A binder for this site on the Amycolatopsis tail assembly chaperone faced a mixed chemical problem. Helices and loops presented nonpolar side chains, which gain from being covered, among charged and polar groups, which pay for losing water unless given a partner. All structures and binding effects described here were computed, so they are plausible estimates rather than measurements.

Target sequence: MTNTYSLDSLKADLDKEFAPLKLEVAGEELVLRNLMRVGEKDREAVLGALKAVEALNIDEENTSPEDISVLARHIETILVIVTANGKGQKLADAVNGDVALSMRIVELWVEATQPGEAENSPA

Starting minibinder, 63 residues: NKLKELEEAYERFMDYKEKVAGKELTFFETVKYYTYKLLYQGAKIFYLEEERERERERERENN

The predicted pose of the binder on its target:
Amino acid sequence: MTNTYSLDSLKADLDKEFAPLKLEVAGEELVLRNLMRVGEKDREAVLGALKAVEALNIDEENTSPEDISVLARHIETILVIVTANGKGQKLADAVNGDVALSMRIVELWVEATQPGEAENSPA
Amino acid sequence: NKLKELEEAYERFMDYKEKVAGKELTFFETVKYYTYKLLYQGAKIFYLEEERERERERERENN
Repeated sequence: MTNTYSLDSLKADLDKEFAPLKLEVAGEELVLRNLMRVGEKDREAVLGALKAVEALNIDEENTSPEDISVLARHIETILVIVTANGKGQKLADAVNGDVALSMRIVELWVEATQPGEAENSPA
Repeated sequence: NKLKELEEAYERFMDYKEKVAGKELTFFETVKYYTYKLLYQGAKIFYLEEERERERERERENN
């Protein structure tokens, strides 16, 4: 037996290397995928949404109520795209326009989906 | 406290920006960079909105 693999074991290995964020929503576990487990077109859409927020160029003298709405819309786009099994709209509905909550979720998502970040340095 | 949250988001973004300075970013590094920047900008929006609300509150109390 040489170089024989099962698809399920390869998926399990990738889930360890490219971990998702798991979030319980209304009694259901939703999976916000690592971007390496998402197709190229959807990855481009996520990056586009992130860059659209950067383009707002928010500063102390140039903010408006519309900035909050734009931020919320792009975060929702990201969350909907990365949520597995077509459950993105369920997550968006549960967040229900709560921008602070959506920011907390995307923060947790980026931290949970990074490959091992801790440097091996003693304190 | 919205100021503390803004300061933490700024420091996290600037630390990561410095960590990856001068290199060609991988896809993960690019996403992390822009996500940290998004979080910083969001924290800034909330801080500035809190400052406007505090200013409005002060004006009402002084009338």

Each design introduced substitutions into the current lead, the best binder so far, which at first was the starting sequence.

## Design 1: positions 28 and 48

Phe28Tyr with Leu48Trp left predicted binding unchanged. Tyr28 kept the contacts with target Met36 and Pro115 and added hydrogen bonds to target Asn34 and the Met36 backbone. Trp48 held target Glu60 but lost Thr63. The new bonds may only have replaced bonds to water.

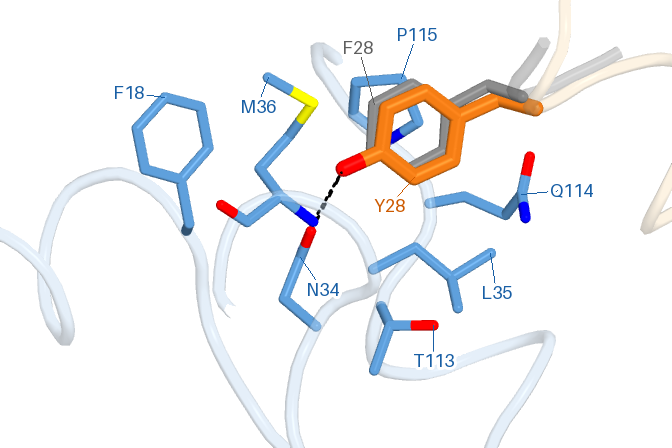
Phe28Tyr, with the old side chain gray, the new one orange, and target residues including Asn34, Met36 and Pro115 blue. These views use one predicted model apiece and draw its polar contacts as dashes; the text goes by what most predictions agree on, which may be fewer bonds.

## Design 2: positions 35 and 41

Thr35Leu and Gln41Tyr came out level in the prediction. Leu35 reached beyond target Val110 to Leu50 and Trp109, but Tyr41 only grazed the surface and gave up glutamine's hydrogen bond to the target Glu54 backbone. Gain and loss may have cancelled.

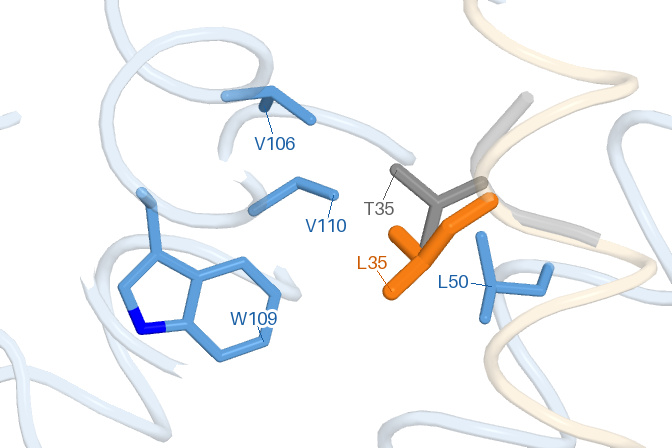
Thr35Leu with target Leu50, Trp109 and Val110.

## Design 3: position 44

Lys44Ser made no appreciable difference to the calculation. Lysine had lain against target Ile58 and bonded to its backbone, whereas serine scarcely reached it. Binder Gln41 picked up contact with that isoleucine, perhaps compensating.

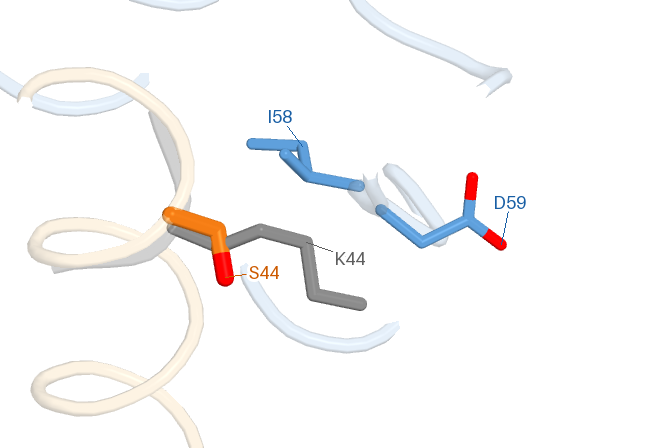
Lys44Ser beside target Ile58 and Asp59.

## Design 4: positions 26 and 44

Thr26Ser plus Lys44His was expected neither to help nor to hurt. Binder loop residue 26 had no lasting target contact in either form, and His44 traded target Ile58 for Asp59. Again, lysine's hydrogen bond appeared dispensable.

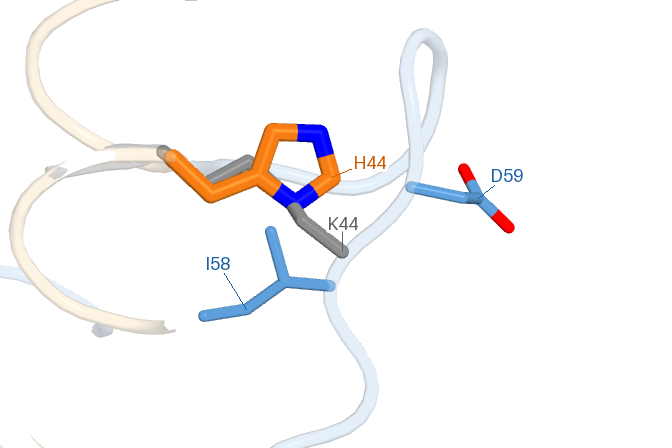
Lys44His beside target Ile58 and Asp59.

## Design 5: positions 27 and 52

With Phe27Tyr and Arg52Lys, predicted binding was unchanged. Tyr27 stayed against target Leu35 and Arg43, adding contact with Leu47 and a hydrogen bond to the Arg43 backbone. Lys52, like arginine, bonded to target Thr63. Both substitutions largely preserved the existing chemistry.

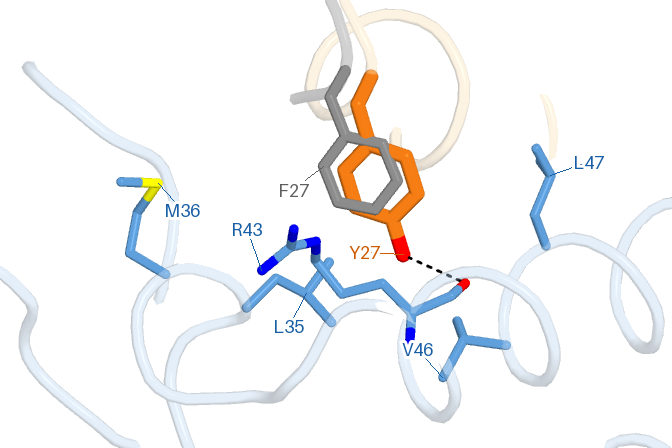
Phe27Tyr with target Leu35, Arg43 and Leu47.

## Design 6: position 31

Val31Leu was strongly disfavored by the calculation. Both side chains touched target Leu35 and Leu50, but binder Phe27, Lys32 and Leu38 lost their contacts with target Leu35, Gln114 and Leu71, respectively. The longer leucine probably crowded a snug site and displaced its neighbors.

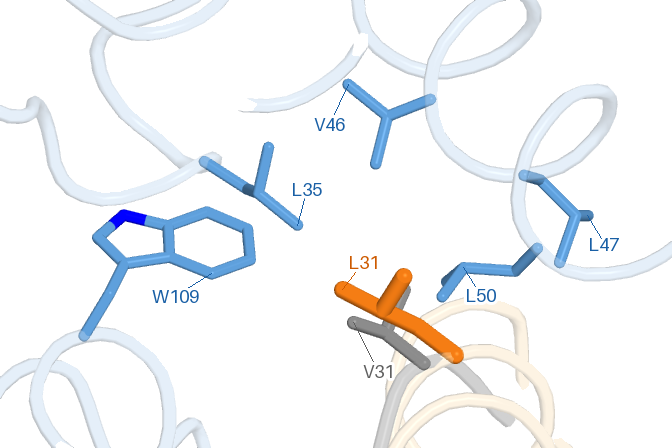
Val31Leu among target Leu35, Leu50 and Trp109.

## Design 7: position 39

Leu39Met greatly reduced predicted binding. Methionine retained target Met103 and Glu107 and added Val106, so the local contacts did not explain the loss. Leucine's branched, less flexible shape may have fitted this helix better.

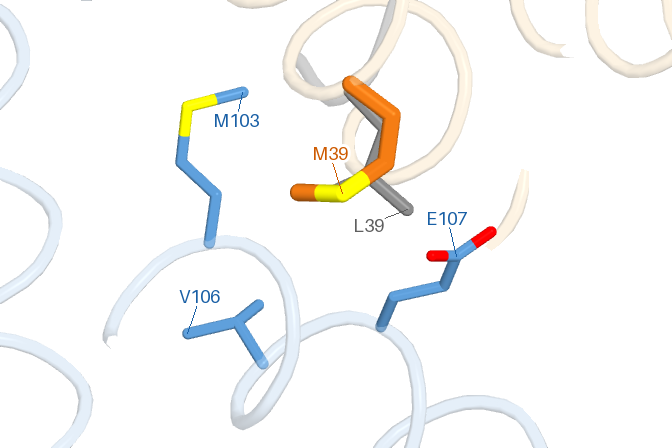
Leu39Met against target Met103, Val106 and Glu107.

## Design 8: positions 6 and 34

Leu6Phe with Tyr34Pro came out behind in the prediction. Binder residue 6 remained off the interface. Pro34 kept target Leu50 and Glu54 but lost Lys51, and binder Lys37 lost its salt bridge to target Glu54. Proline lacks a backbone amide hydrogen and may have disturbed the binder's second helix, although it was not tested alone.

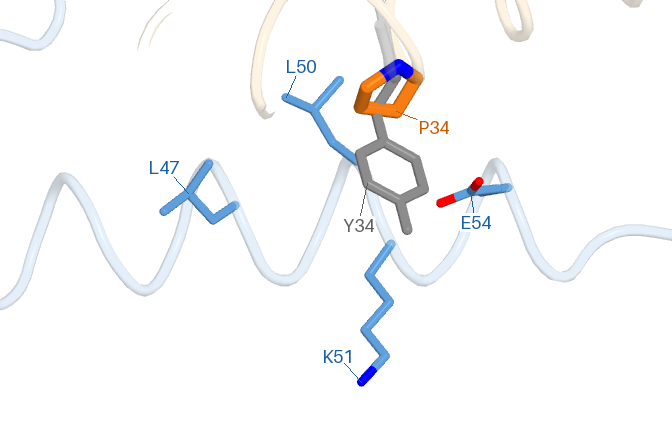
Tyr34Pro with target Leu50, Lys51 and Glu54.

## Design 9: positions 28 and 32

Together, Phe28Glu and Lys32Met were expected to hurt. Phenylalanine had rested on target Met36 and Pro115, while glutamate made only glancing contact. Met32 touched target Val110 and Gln114 but could not keep lysine's salt bridge to Glu117. Either loss could have been responsible.

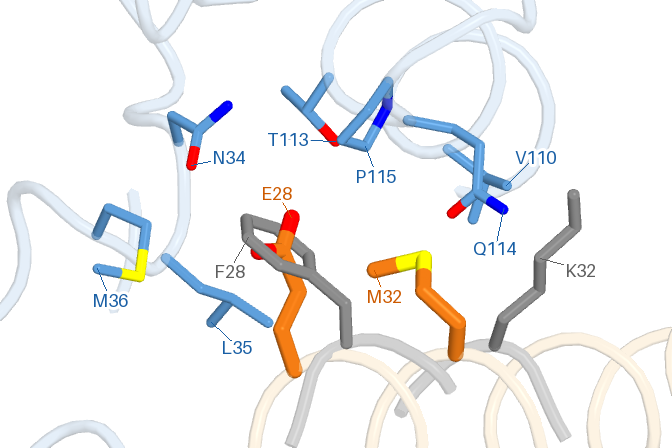
Phe28Glu and Lys32Met near target Met36, Val110, Gln114 and Pro115.

## Design 10: position 49

Glu49Leu improved predicted binding, and this design became the current lead. Glutamate had made no lasting target contact, whereas leucine settled against target Thr63, Ser64, Pro65 and Ile68, where a loop enters a helix. A nonpolar side chain could presumably cover this patch without the cost of dehydrating a charge.

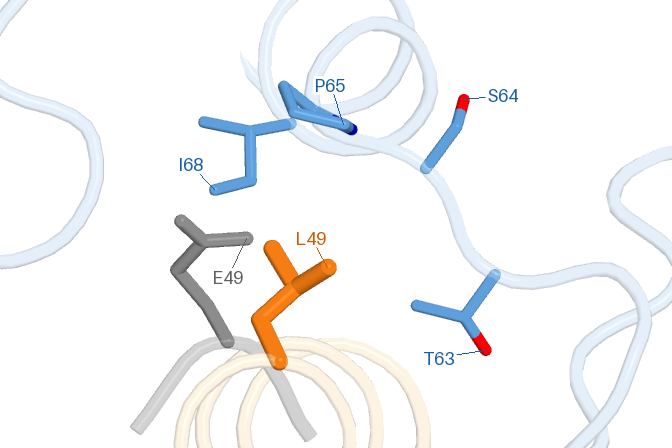
Glu49Leu with target Thr63, Ser64, Pro65 and Ile68.

## Design 11: position 34

Tyr34Asn tied with the new lead in the prediction. Asparagine kept target Leu50 and Lys51 while losing Glu54, suggesting that an aromatic ring was not essential here.

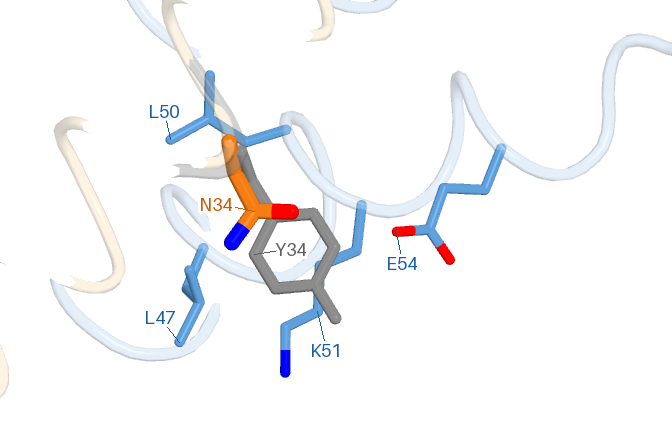
Tyr34Asn near target Leu50, Lys51 and Glu54.

## Design 12: positions 32 and 39

Lys32Tyr with Leu39Lys fell far behind in the prediction. Tyr32 exchanged the salt bridge to target Glu117 for hydrogen bonds to the Thr113 and Gln114 backbone. Lys39 paired with target Glu107 but also brought a charge near nonpolar Met103. Poor tolerance at binder position 39 would agree with design 7, though the effects were not separated.

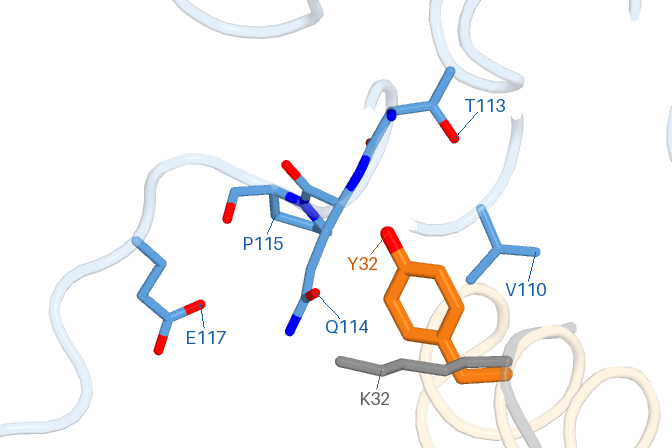
Lys32Tyr with target Thr113, Gln114 and Glu117.

## Design 13: position 37

The calculation was indifferent to Lys37Ile. Isoleucine still touched target Glu54 but lacked lysine's salt bridge, so that ion pair seemed to contribute little overall.

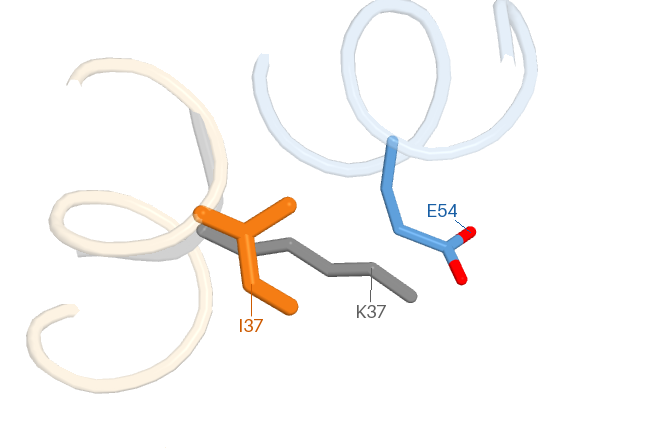
Lys37Ile beside target Glu54.

## Design 14: position 28

Phe28Thr left predicted binding about the same. In the current lead, phenylalanine leaned on target Gln114. The smaller threonine met target Met36 instead, apparently an even exchange.

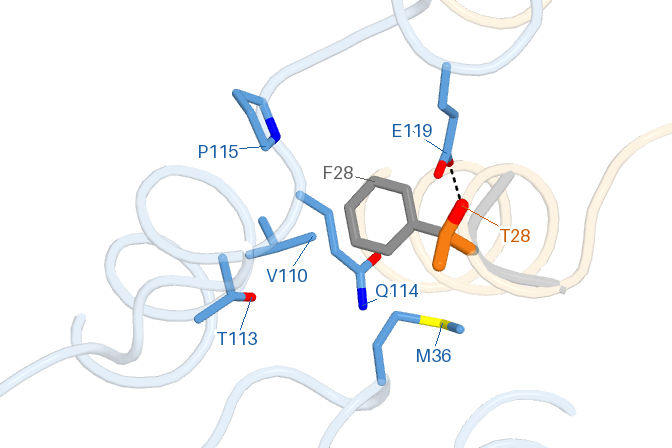
Phe28Thr near target Met36 and Gln114.

## Design 15: positions 8 and 28

Glu8Arg with Phe28Met was favored by the calculation, and both joined Leu49 in the current lead. Met28 kept target Gln114 and added Leu35 and Met36, perhaps because a flexible chain followed these loops better than a ring. Binder residue 8 had no persistent target contact before or after, but an effect of its charge reversal could not be excluded.

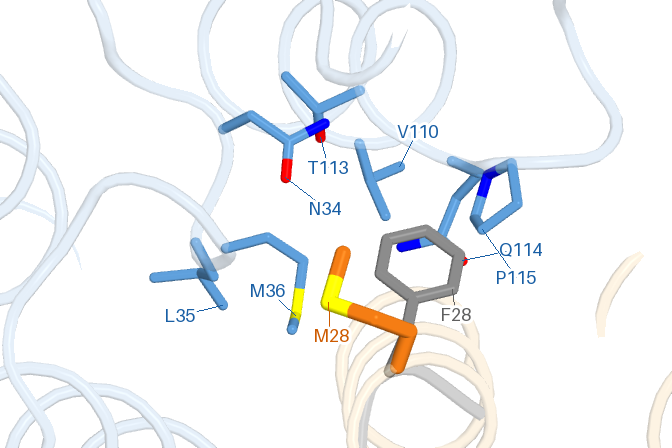
Phe28Met among target Leu35, Met36 and Gln114.

## Design 16: position 46

Phe46Ile was neutral in the prediction. The ring had spanned target Ile68, Val99, Ala100 and Met103, while isoleucine retained only Met103. The contacts did not explain why this loss was tolerated.

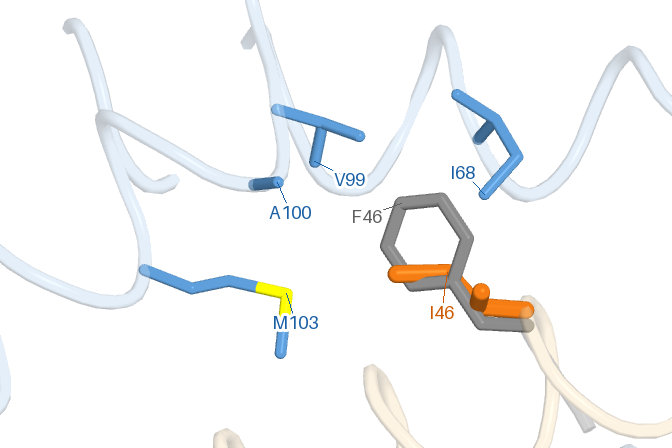
Phe46Ile with target Ile68, Val99, Ala100 and Met103.

## Design 17: positions 39 and 48

Leu39Phe and Leu48Tyr sharply reduced predicted binding. Phe39 kept target Met103, Val106 and Glu107, and Tyr48 added target Ile58 to its loop contacts. Elsewhere, binder Arg12 stopped packing against target Glu107, and binder Lys32 lost its salt bridge. Extra bulk at either position may have shifted the helix.

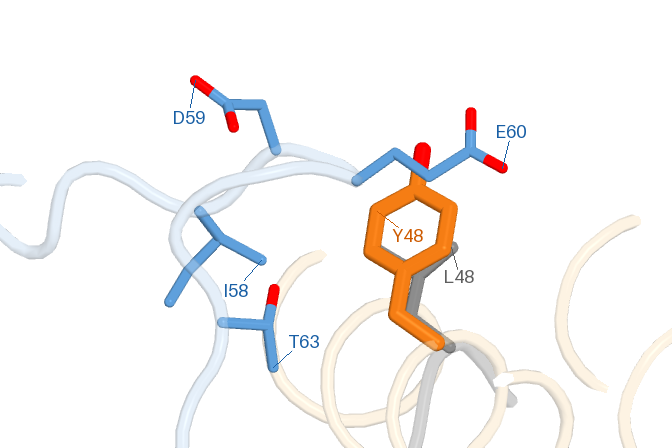
Leu48Tyr along target Ile58, Asp59, Glu60 and Thr63.

## Design 18: positions 34 and 39

The calculation disfavored Tyr34Met combined with Leu39Met. Met34 preserved tyrosine's contacts with target Leu50, Lys51 and Glu54, while Met39 lost target Val106. Since Met39 had gained that contact in design 7 and still fared badly, shape or flexibility seemed a likelier cause.

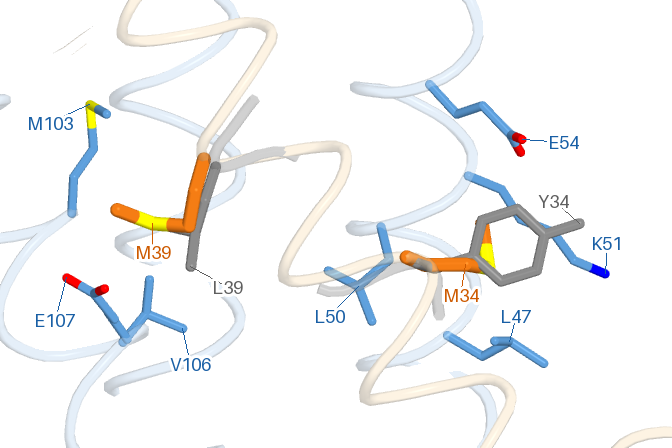
Tyr34Met and Leu39Met with target Leu50, Glu54, Met103 and Val106.

## Design 19: positions 27 and 39

Phe27Glu with Leu39Met was expected to hurt considerably. Glu27 formed a salt bridge with target Arg43 but surrendered the ring's contacts with Leu35 and Leu47, and binder Met39 again lost target Val106. Because Leu39Met had been costly alone, glutamate's share remained uncertain.

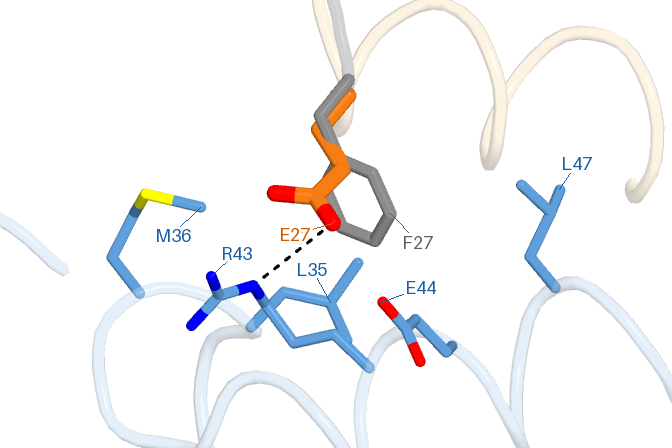
Phe27Glu near target Leu35, Arg43 and Leu47.

## The final binder

Design 15 was the best overall. It carried Glu8Arg, Phe28Met and Glu49Leu and came out far ahead of the starting sequence in the prediction, with a confidently modelled interface.

Final sequence: NKLKELERAYERFMDYKEKVAGKELTFMETVKYYTYKLLYQGAKIFYLLEERERERERERENN

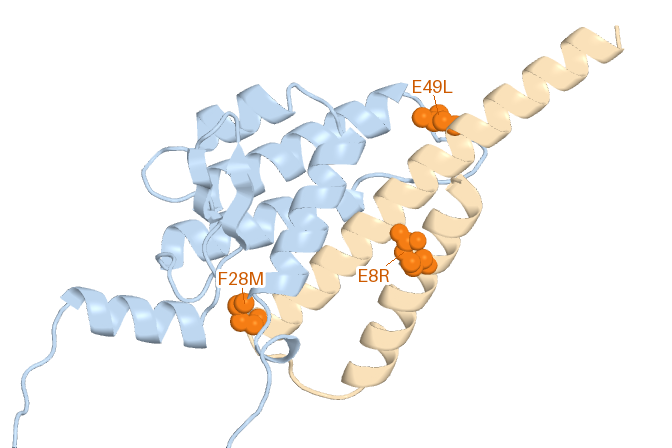
The final complex, with the target pale blue, the binder pale orange and side chains that differ from the start as orange spheres.

## What the target asked of a binder

The predictions favored a helix with a long, closely fitted nonpolar face. Binder Val31 lay against target Leu35 and Trp109, and binder Leu39 against target Met103, Val106 and Glu107. Both were best left alone: leucine at 31 was strongly disfavored, and every design with methionine, lysine or phenylalanine at 39 fell behind. Binder Leu38 and Ile45 covered further nonpolar surface but were never varied.

Toward the ends of this face, the calculation favored leucine at binder position 49, against target Pro65 and Ile68, and methionine at binder position 28, tested only alongside Arg8. Phenylalanine or tyrosine served at 27, while positions 34, 37, 44 and 46 accepted smaller side chains.

The final model retained salt bridges from binder Arg12 and Lys32 to target Glu107 and Glu117, respectively, but designs whose substitutions formed new salt bridges or hydrogen bonds did not come out ahead. The predictions argued against extra bulk at snug positions and, less certainly, against proline within the helix or charges in place of nonpolar contacts.